# Antibody mutations at the surface of TerB

The target is tellurite resistance protein TerB from Prevotellaceae, or possibly one domain of it: MEKIIQVVRLMAKTGLFFASVDGIYQERERQYINDYVSGIEQIGDITPELKGEVYGTLNRKFTLDEIISDTRNLLDGFHEMERLSILKGIRSFITKVMNADGHVHPLEHENYKLWKLAFGLQ

The starting antibody Fv, numbered sequentially along each chain: VH: EVQLVQSGAEVKKPGSSVKVSCKASGYSSSNSFTHWVRQAPGQSLEWIGYIYNPFGLTDYNQKFKNRATLTVDNPTNTAYMELSSLRSEDTAFYYCVNPFKKGYYWGQGTLVTVSS VL: DIQLTQSPSTLSASVGDRVTITCRASESIEEDDFYVYTWFQQKPGKAPKLLMYATNNLGSGVPSRFSGSGSGTEFTLTISSLQPDDFATYYCQQQNFNPWSFGQGTKVEVK

Computed backbone of the complex, before any changes:
Amino acid sequence: MEKIIQVVRLMAKTGLFFASVDGIYQERERQYINDYVSGIEQIGDITPELKGEVYGTLNRKFTLDEIISDTRNLLDGFHEMERLSILKGIRSFITKVMNADGHVHPLEHENYKLWKLAFGLQ
Amino acid sequence: EVQLVQSGAEVKKPGSSVKVSCKASGYSSSNSFTHWVRQAPGQSLEWIGYIYNPFGLTDYNQKFKNRATLTVDNPTNTAYMELSSLRSEDTAFYYCVNPFKKGYYWGQGTLVTVSS
Amino acid sequence: DIQLTQSPSTLSASVGDRVTITCRASESIEEDDFYVYTWFQQKPGKAPKLLMYATNNLGSGVPSRFSGSGSGTEFTLTISSLQPDDFATYYCQQQNFNPWSFGQGTKVEVK
Repeated sequence: MEKIIQVVRLMAKTGLFFASVDGIYQERERQYINDYVSGIEQIGDITPELKGEVYGTLNRKFTLDEIISDTRNLLDGFHEMERLSILKGIRSFITKVMNADGHVHPLEHENYKLWKLAFGLQ
Repeated sequence: EVQLVQSGAEVKKPGSSVKVSCKASGYSSSNSFTHWVRQAPGQSLEWIGYIYNPFGLTDYNQKFKNRATLTVDNPTNTAYMELSSLRSEDTAFYYCVNPFKKGYYWGQGTLVTVSS
Repeated sequence: DIQLTQSPSTLSASVGDRVTITCRASESIEEDDFYVYTWFQQKPGKAPKLLMYATNNLGSGVPSRFSGSGSGTEFTLTISSLQPDDFATYYCQQQNFNPWSFGQGTKVEVK
């Protein structure tokens, strides 16, 4: 349960960070939050407590540094052989979010390149 | 209105250094990245490197790694590019370039002329 | 390092002509499942002006007569009907991999 909450929180923060441009949340970003929460409910592990934790973390703007730090904290809880697979999964999620409107924007792209560099990815 | 305003033109002697400034203004969101690009007169553009503001993390084109120094001053929202051991082939327009949603925003350019 | 080669280097054209400029990369610039080629327009004494980003997205205020297309090693810029304001030098750029790379430029001049 605690590790599941950590994963869900990280993915929500990461998705919201790469979905948002110029630090202003728009209808696309709000719809992303709603769709993400609905997807969690479909998994069948959602409690009111987990939903509250997710929404609690989505109430402010995040920095790339926080996303990287949170990702490192998550990876510390996994075996080294698992870490690359988890990172590739997060990378795939990020690219889907960035390209959701059919356009990869320069600021999101620069953040993504630095995120990859932080984890030794190409 | 978003602006990148660079320092004025400079004339330098071979072997000296130049420090070009780039002040970002007219927006409230922090711009975390500043890239530097130069263009010799009549030539194409050449990437020097970037600095990531929160950490001061830099990466340089290998061509410039031993001569270029990129820094930021967070209180003034000003990035700096310093190029040392200047030669005549360093004569160029120097641009700061920052990413935005709809592309990269360019400073107006700073002409650096290196002559004896 | 990835080199970008533009063709032609110089192009003479008349108002109303369809103009195509090609940029070829020495190796694929495909980043994961996307491409981020950029095109700039530059007039003498001016900083480069963003024309297109991410291959096919027009920059702010750029007329719809400009379009782009491409793949991992070859990208094109097309001006469907050349206007007097379009006589300039055009550069392609890749920012997917460091160092950034720029084409040598294509000068579009009055015929």

All structures and effects on binding described here are computed, not measured.

## Trial 1: tyrosine in place of VH Phe33, proline in place of VH Lys101

VH Phe33, in CDR-H1, packs against the target's Leu107, Glu110, Asn111 and Leu114. (Antibody residues always carry VH or VL; unmarked residues are the target's.) VH Lys101, in CDR-H3, rests on Val21 and Asp22, and its backbone hydrogen-bonds to His105.

Predicted affinity increases, and this design becomes the template for further mutations. Tyrosine keeps the ring's packing and adds hydrogen bonds to Asn111 and the Glu110 backbone. Proline preserves the lysine's contacts and may stiffen the loop, but the two effects cannot be separated.

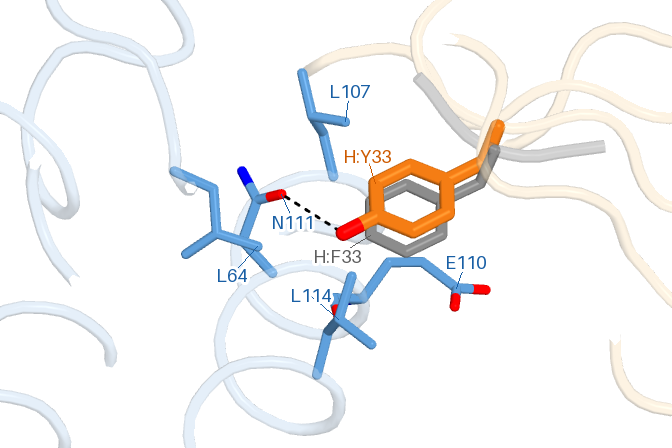
Tyrosine in place of VH Phe33 near Leu107, Glu110, Asn111 and Leu114, with the old side chain gray, the new one orange and target residues blue. Dashes in these pictures mark polar contacts in a single prediction; the description keeps to bonds found in a majority of the models.

## Trial 2: valine in place of VH Pro99, asparagine in place of VH Phe100, isoleucine in place of VH Tyr104

All three lie in CDR-H3. VH Pro99 sits against Pro106, Leu107 and Glu110, while VH Phe100 only grazes the first two. VH Tyr104 leans on Pro106 and hydrogen-bonds to Glu110.

The trio increases predicted affinity and joins the template. Valine keeps the proline's partners, asparagine makes little contact, and isoleucine retains Pro106 without the hydrogen bond. Elsewhere, VL Asn98 gains a hydrogen bond to Lys113. These exchanges do not clearly explain the gain.

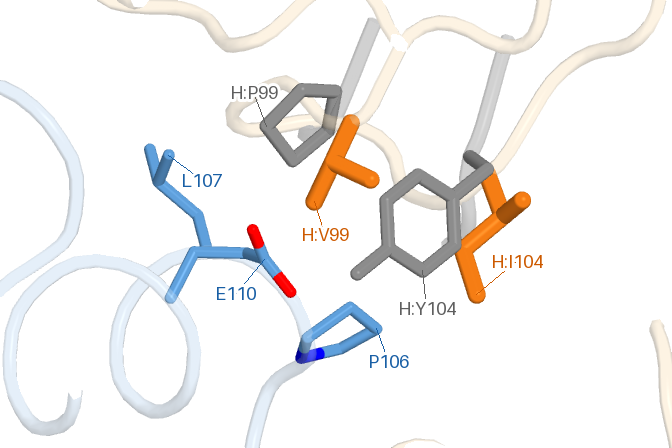
Valine in place of VH Pro99 and isoleucine in place of VH Tyr104, beside Pro106, Leu107 and Glu110.

## Trial 3: glycine in place of VL Asp33, methionine in place of VL Gln95

VL Asp33, in CDR-L1, has no lasting target contact. VL Gln95, in CDR-L3, hydrogen-bonds to Lys113 through its backbone.

Predicted affinity is essentially unchanged, and the template stands. Glycine also stays clear of the target, and methionine keeps the backbone bond, which presumably does not require glutamine's side chain.

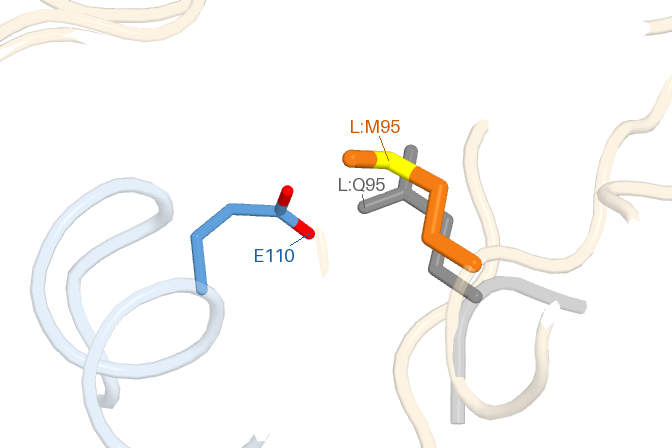
Methionine in place of VL Gln95, with Glu110.

## Trial 4: tryptophan in place of VH Val99, tyrosine in place of VL Asp33, glutamine in place of VL Phe34

VH Val99 fits against Pro106, Leu107 and Glu110. In CDR-L1, VL Asp33 is free of the target, whereas VL Phe34 lies across Thr95, Met98, His109 and Tyr112.

A large decrease in predicted affinity rules this variant out, and no reliable binding arrangement emerges. Tryptophan may overfill the valine's space, and polar glutamine may poorly replace a ring on a largely nonpolar patch.

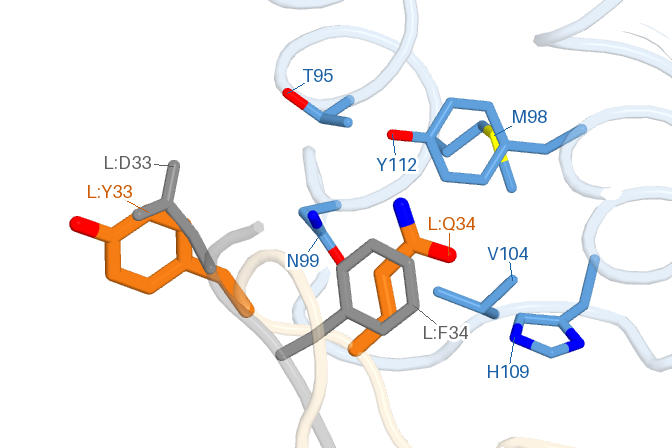
Glutamine in place of VL Phe34 and tyrosine in place of VL Asp33, near Thr95, Met98, His109 and Tyr112.

## Trial 5: isoleucine in place of VH Ser32, glycine in place of VH Asn100, leucine in place of VH Ile104

VH Ser32 brushes Leu107, VH Asn100 brushes His105 and Leu107, and VH Ile104 contacts Pro106.

Predicted affinity decreases, so the template is kept. Glycine still skims the target, but the other new residues make no stable contact. VH Val99 also loses Leu107, and VH Pro101 loses Val21. Added flexibility from glycine, or leucine's different branching, may loosen CDR-H3.

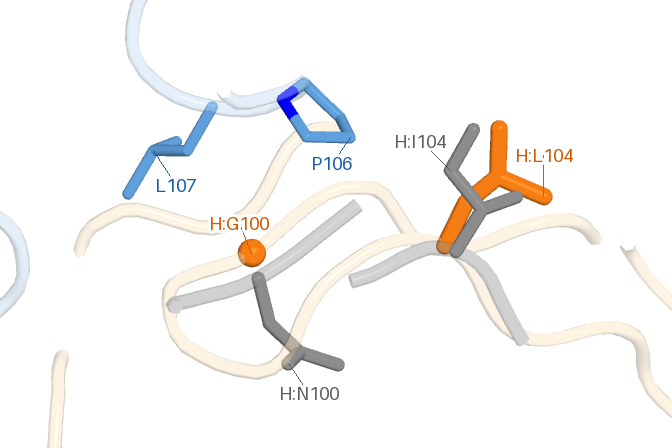
Glycine in place of VH Asn100 and leucine in place of VH Ile104, beside Pro106 and Leu107.

## Trial 6: glutamine in place of VH Asn31, arginine in place of VH Tyr33, valine in place of VL Phe97

VH Asn31 lightly touches Asp22 and Leu107, and VL Phe97 lightly touches Gln122. VH Tyr33 spans the helical face from Leu107 to Leu114.

Here predicted affinity decreases sharply, and the mutations are discarded. Arginine keeps Leu107 and a hydrogen bond to Asn111 but abandons Glu110 and Leu114. Glutamine drifts toward Thr63 and Asp65, valine makes no contact, and VL Asp32 loses its salt bridge to Lys116. A flexible, charged chain probably cannot supply the ring's broad packing surface.

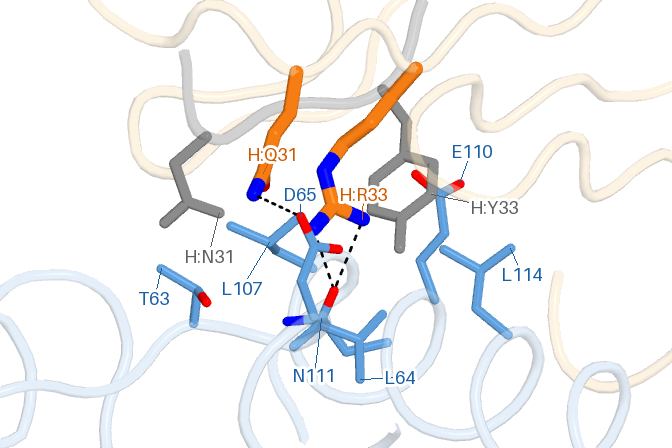
Arginine in place of VH Tyr33 and glutamine in place of VH Asn31, with Thr63, Asp65, Leu107, Asn111 and Leu114.

## Trial 7: methionine in place of VH Ser32, glutamine in place of VH Phe55

VH Ser32 just reaches Leu107, and VH Phe55, in CDR-H2, lies against Asp65.

Neither mutation is adopted, as predicted affinity holds level. Methionine remains peripheral, while glutamine keeps the Asp65 contact and adds a hydrogen bond. That bond may merely replace one the carboxylate would make with water.

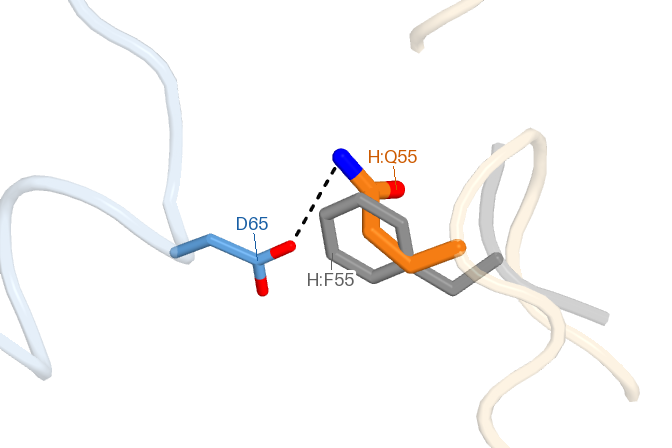
Glutamine in place of VH Phe55, beside Asp65.

## Trial 8: histidine in place of VH Val99, tyrosine in place of VL Asp32

VH Val99 meets Pro106, Leu107 and Glu110. VL Asp32 forms salt bridges with Arg91 and Lys116, hydrogen-bonds to Tyr112 and touches Thr95.

Predicted affinity decreases greatly, and the template stays. The antibody shifts on the target. Histidine hydrogen-bonds to Glu110 but leaves Pro106 and Leu107, while tyrosine contacts Arg91 and Thr95 without the salt bridges. Lost charge pairing and crowding at VH position 99 are both plausible causes.

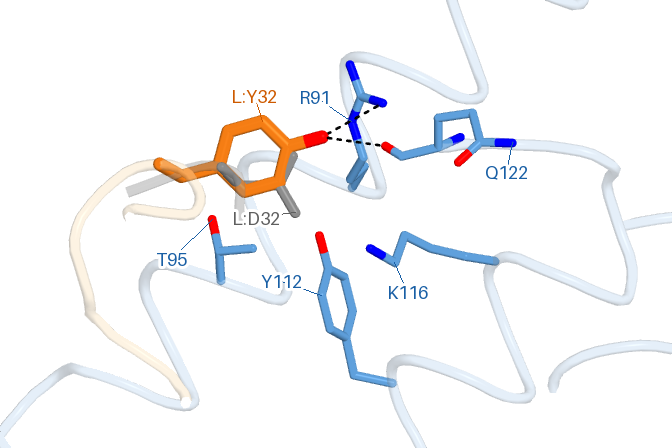
Tyrosine in place of VL Asp32, among Arg91, Thr95, Tyr112 and Lys116.

## Trial 9: isoleucine in place of VL Phe34, leucine in place of VL Asn98

VL Phe34 covers Thr95, Met98, His109 and Tyr112, and VL Asn98 hydrogen-bonds to Lys113.

The pair decreases predicted affinity and is set aside. Isoleucine reaches only Thr95 and Val104, leucine cannot make the amide's hydrogen bond, and the salt bridge from VL Asp32 to Lys116 disappears. With trial 4, this suggests the patch prefers an aromatic ring, beyond simple hydrophobicity.

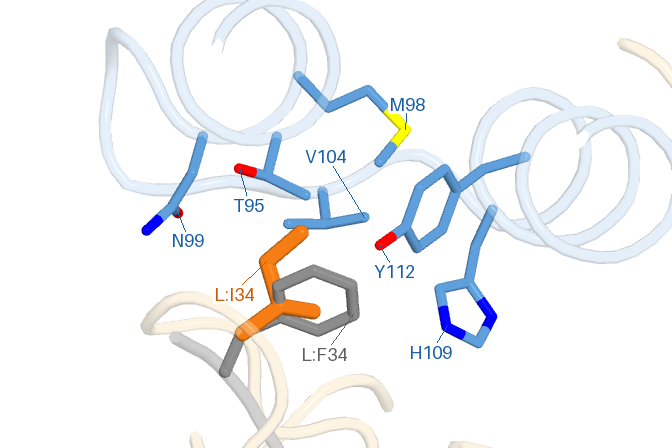
Isoleucine in place of VL Phe34, with Thr95, Met98, Val104, His109 and Tyr112.

## Trial 10: threonine in place of VH Ser32, leucine in place of VH Tyr33, proline in place of VH Ile104

VH Ser32 skirts Leu107, VH Tyr33 holds Leu107, Glu110, Asn111 and Leu114, and VH Ile104 rests on Pro106.

A steep decrease in predicted affinity leaves the template in place. With no dependable model of the complex, the cause is uncertain: leucine lacks the broad ring, and proline could distort the base of CDR-H3.

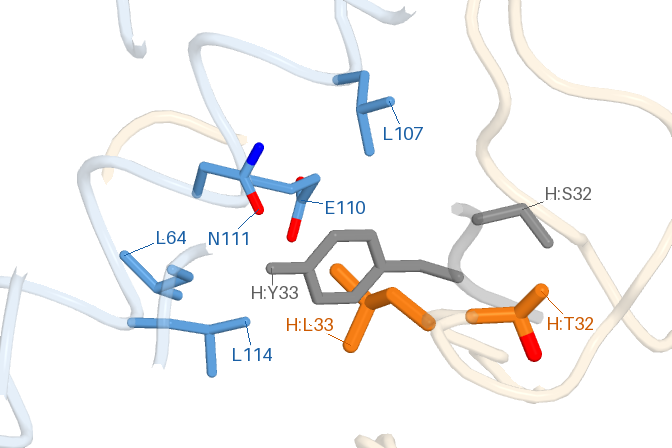
Leucine in place of VH Tyr33 and threonine in place of VH Ser32, near Leu107, Glu110, Asn111 and Leu114.

## Trial 11: alanine in place of VL Tyr53, serine in place of VL Asn56, histidine in place of VL Gln95

The framework residue VL Tyr53 packs against Pro106. VL Asn56, in CDR-L2, makes no regular contact, and VL Gln95 binds Lys113 through its backbone.

Predicted affinity decreases markedly, and the variant is dropped. The antibody adopts a different orientation, with histidine hydrogen-bonding to His109, Glu110 and Lys113, and alanine and serine clear of the target. The new bonds apparently cannot offset the disruption, which may stem from uncovering Pro106.

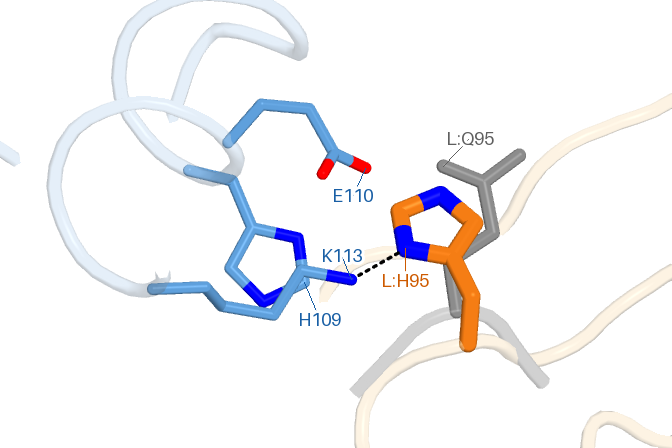
Histidine in place of VL Gln95, with His109, Glu110 and Lys113.

## Trial 12: phenylalanine in place of VH Gly103, aspartate in place of VL Tyr53, aspartate in place of VL Asn98

VH Gly103, in CDR-H3, stands apart from the target. VL Tyr53 covers Pro106, and VL Asn98 hydrogen-bonds to Lys113.

The template is retained after a large decrease in predicted affinity, with no trustworthy placement of the antibody. A carboxylate is probably a poor partner for the nonpolar proline ring, and phenylalanine may not fit where glycine sat.

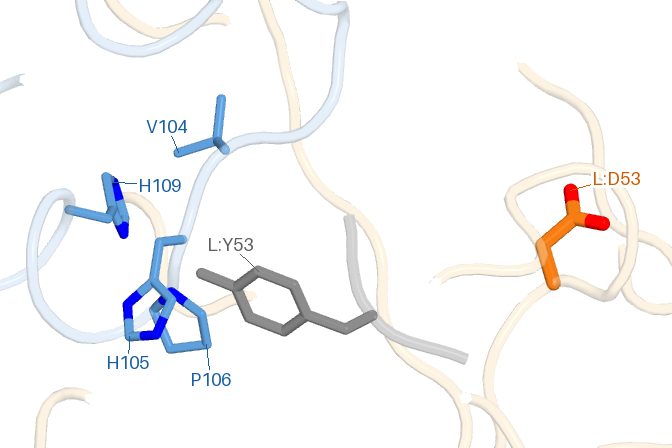
Aspartate in place of VL Tyr53, laid onto the template's pose near Val104, His105, Pro106 and His109.

## Trial 13: threonine in place of VH Phe55, phenylalanine in place of VH Leu57, glycine in place of VL Asp33

In CDR-H2, VH Phe55 contacts Asp65 and VH Leu57 contacts Leu114. VL Asp33 has no target partner.

Predicted affinity increases, and all three mutations enter the template. Phenylalanine reaches both Leu114 and Leu117, threonine only grazes Asp65, and glycine remains out of contact. VH Tyr33 also gains a hydrogen bond to the Asn111 backbone. Wider hydrophobic coverage may contribute, though no mutation is tested alone.

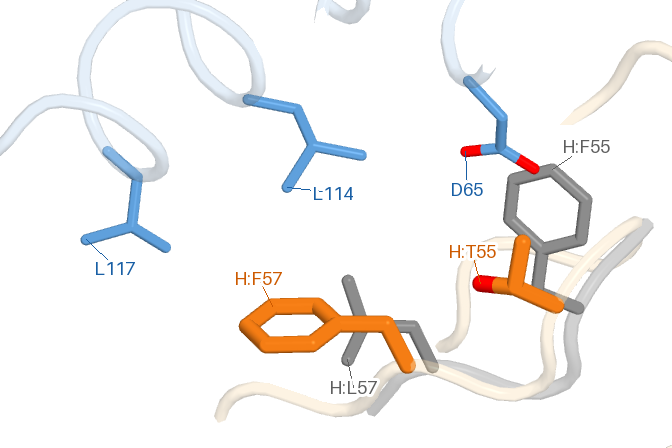
Phenylalanine in place of VH Leu57 and threonine in place of VH Phe55, with Asp65, Leu114 and Leu117.

## Trial 14: phenylalanine in place of VH Tyr33, glycine in place of VH Pro101

VH Tyr33 packs along the helix and hydrogen-bonds to Glu110 and Asn111. VH Pro101 touches Val21 and Leu107, with a backbone bond to His105.

There is no appreciable change in predicted affinity, and the template persists. Phenylalanine keeps the packing without the hydrogen bonds, and glycine keeps only the backbone bond. The ring thus seems to matter more than its hydroxyl, leaving the gain in trial 1 without a simple explanation.

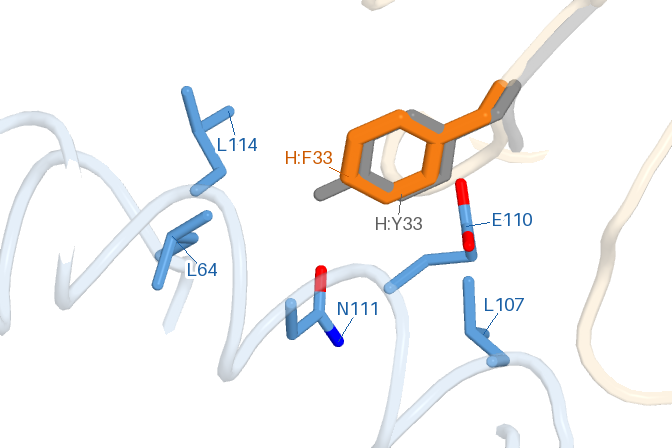
Phenylalanine in place of VH Tyr33, beside Leu107, Glu110, Asn111 and Leu114.

## Trial 15: asparagine in place of VH Thr55, threonine in place of VH Phe57, aspartate in place of VL Glu31

VH Thr55 skims Asp65, and VH Phe57 covers Leu114 and Leu117. VL Glu31 hydrogen-bonds to His109, touches Tyr112 and forms a salt bridge with Lys116.

Predicted affinity stays about the same, so the template is unaltered. Asparagine hydrogen-bonds to Asp65, threonine just reaches Leu114, and the shorter aspartate keeps only the salt bridge. VL Asp32 gains a salt bridge with Arg91. Polar gains may balance lost packing, so the ring at VH position 57 appears replaceable.

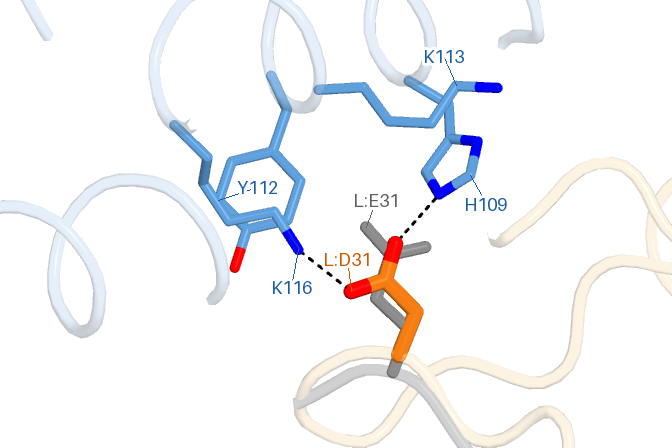
Aspartate in place of VL Glu31, near His109, Tyr112, Lys113 and Lys116.

## The final design

The best design combines the mutations of trials 1, 2 and 13. Its interface is modelled with confidence, and its predicted affinity is far above that of the starting antibody.

Final sequence: VH: EVQLVQSGAEVKKPGSSVKVSCKASGYSSSNSYTHWVRQAPGQSLEWIGYIYNPTGFTDYNQKFKNRATLTVDNPTNTAYMELSSLRSEDTAFYYCVNVNPKGIYWGQGTLVTVSS VL: DIQLTQSPSTLSASVGDRVTITCRASESIEEDGFYVYTWFQQKPGKAPKLLMYATNNLGSGVPSRFSGSGSGTEFTLTISSLQPDDFATYYCQQQNFNPWSFGQGTKVEVK

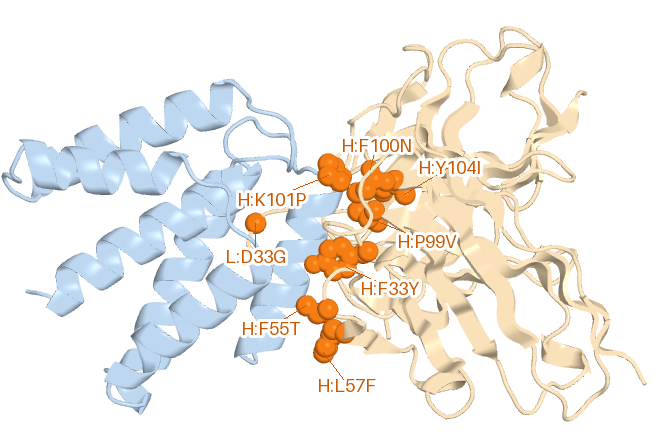
The final complex, with the target pale blue, the antibody pale orange and side chains that differ from the start as orange spheres.

## What TerB wants from a binder

Because mutations come in groups, these preferences are inferences. The predictions favor aromatic rings at three positions: tyrosine or phenylalanine at VH 33 against the Leu107–Leu114 helical face, phenylalanine at VL 34 over Thr95, Met98, His109 and Tyr112, and tyrosine at VL 53 on Pro106. Compact nonpolar residues, VH Val99 and VH Ile104, suit the surface around Pro106.

They also favor acidic side chains at VL 31 and 32 facing Lys116, and asparagine at VL 98 for Lys113. VH 55, 57 and 101 tolerate more variety.

The changes to avoid are removing the three rings, placing bulky residues at VH 99, and losing the charge at VL 32. Extra hydrogen bonds alone are no guarantee of higher predicted affinity.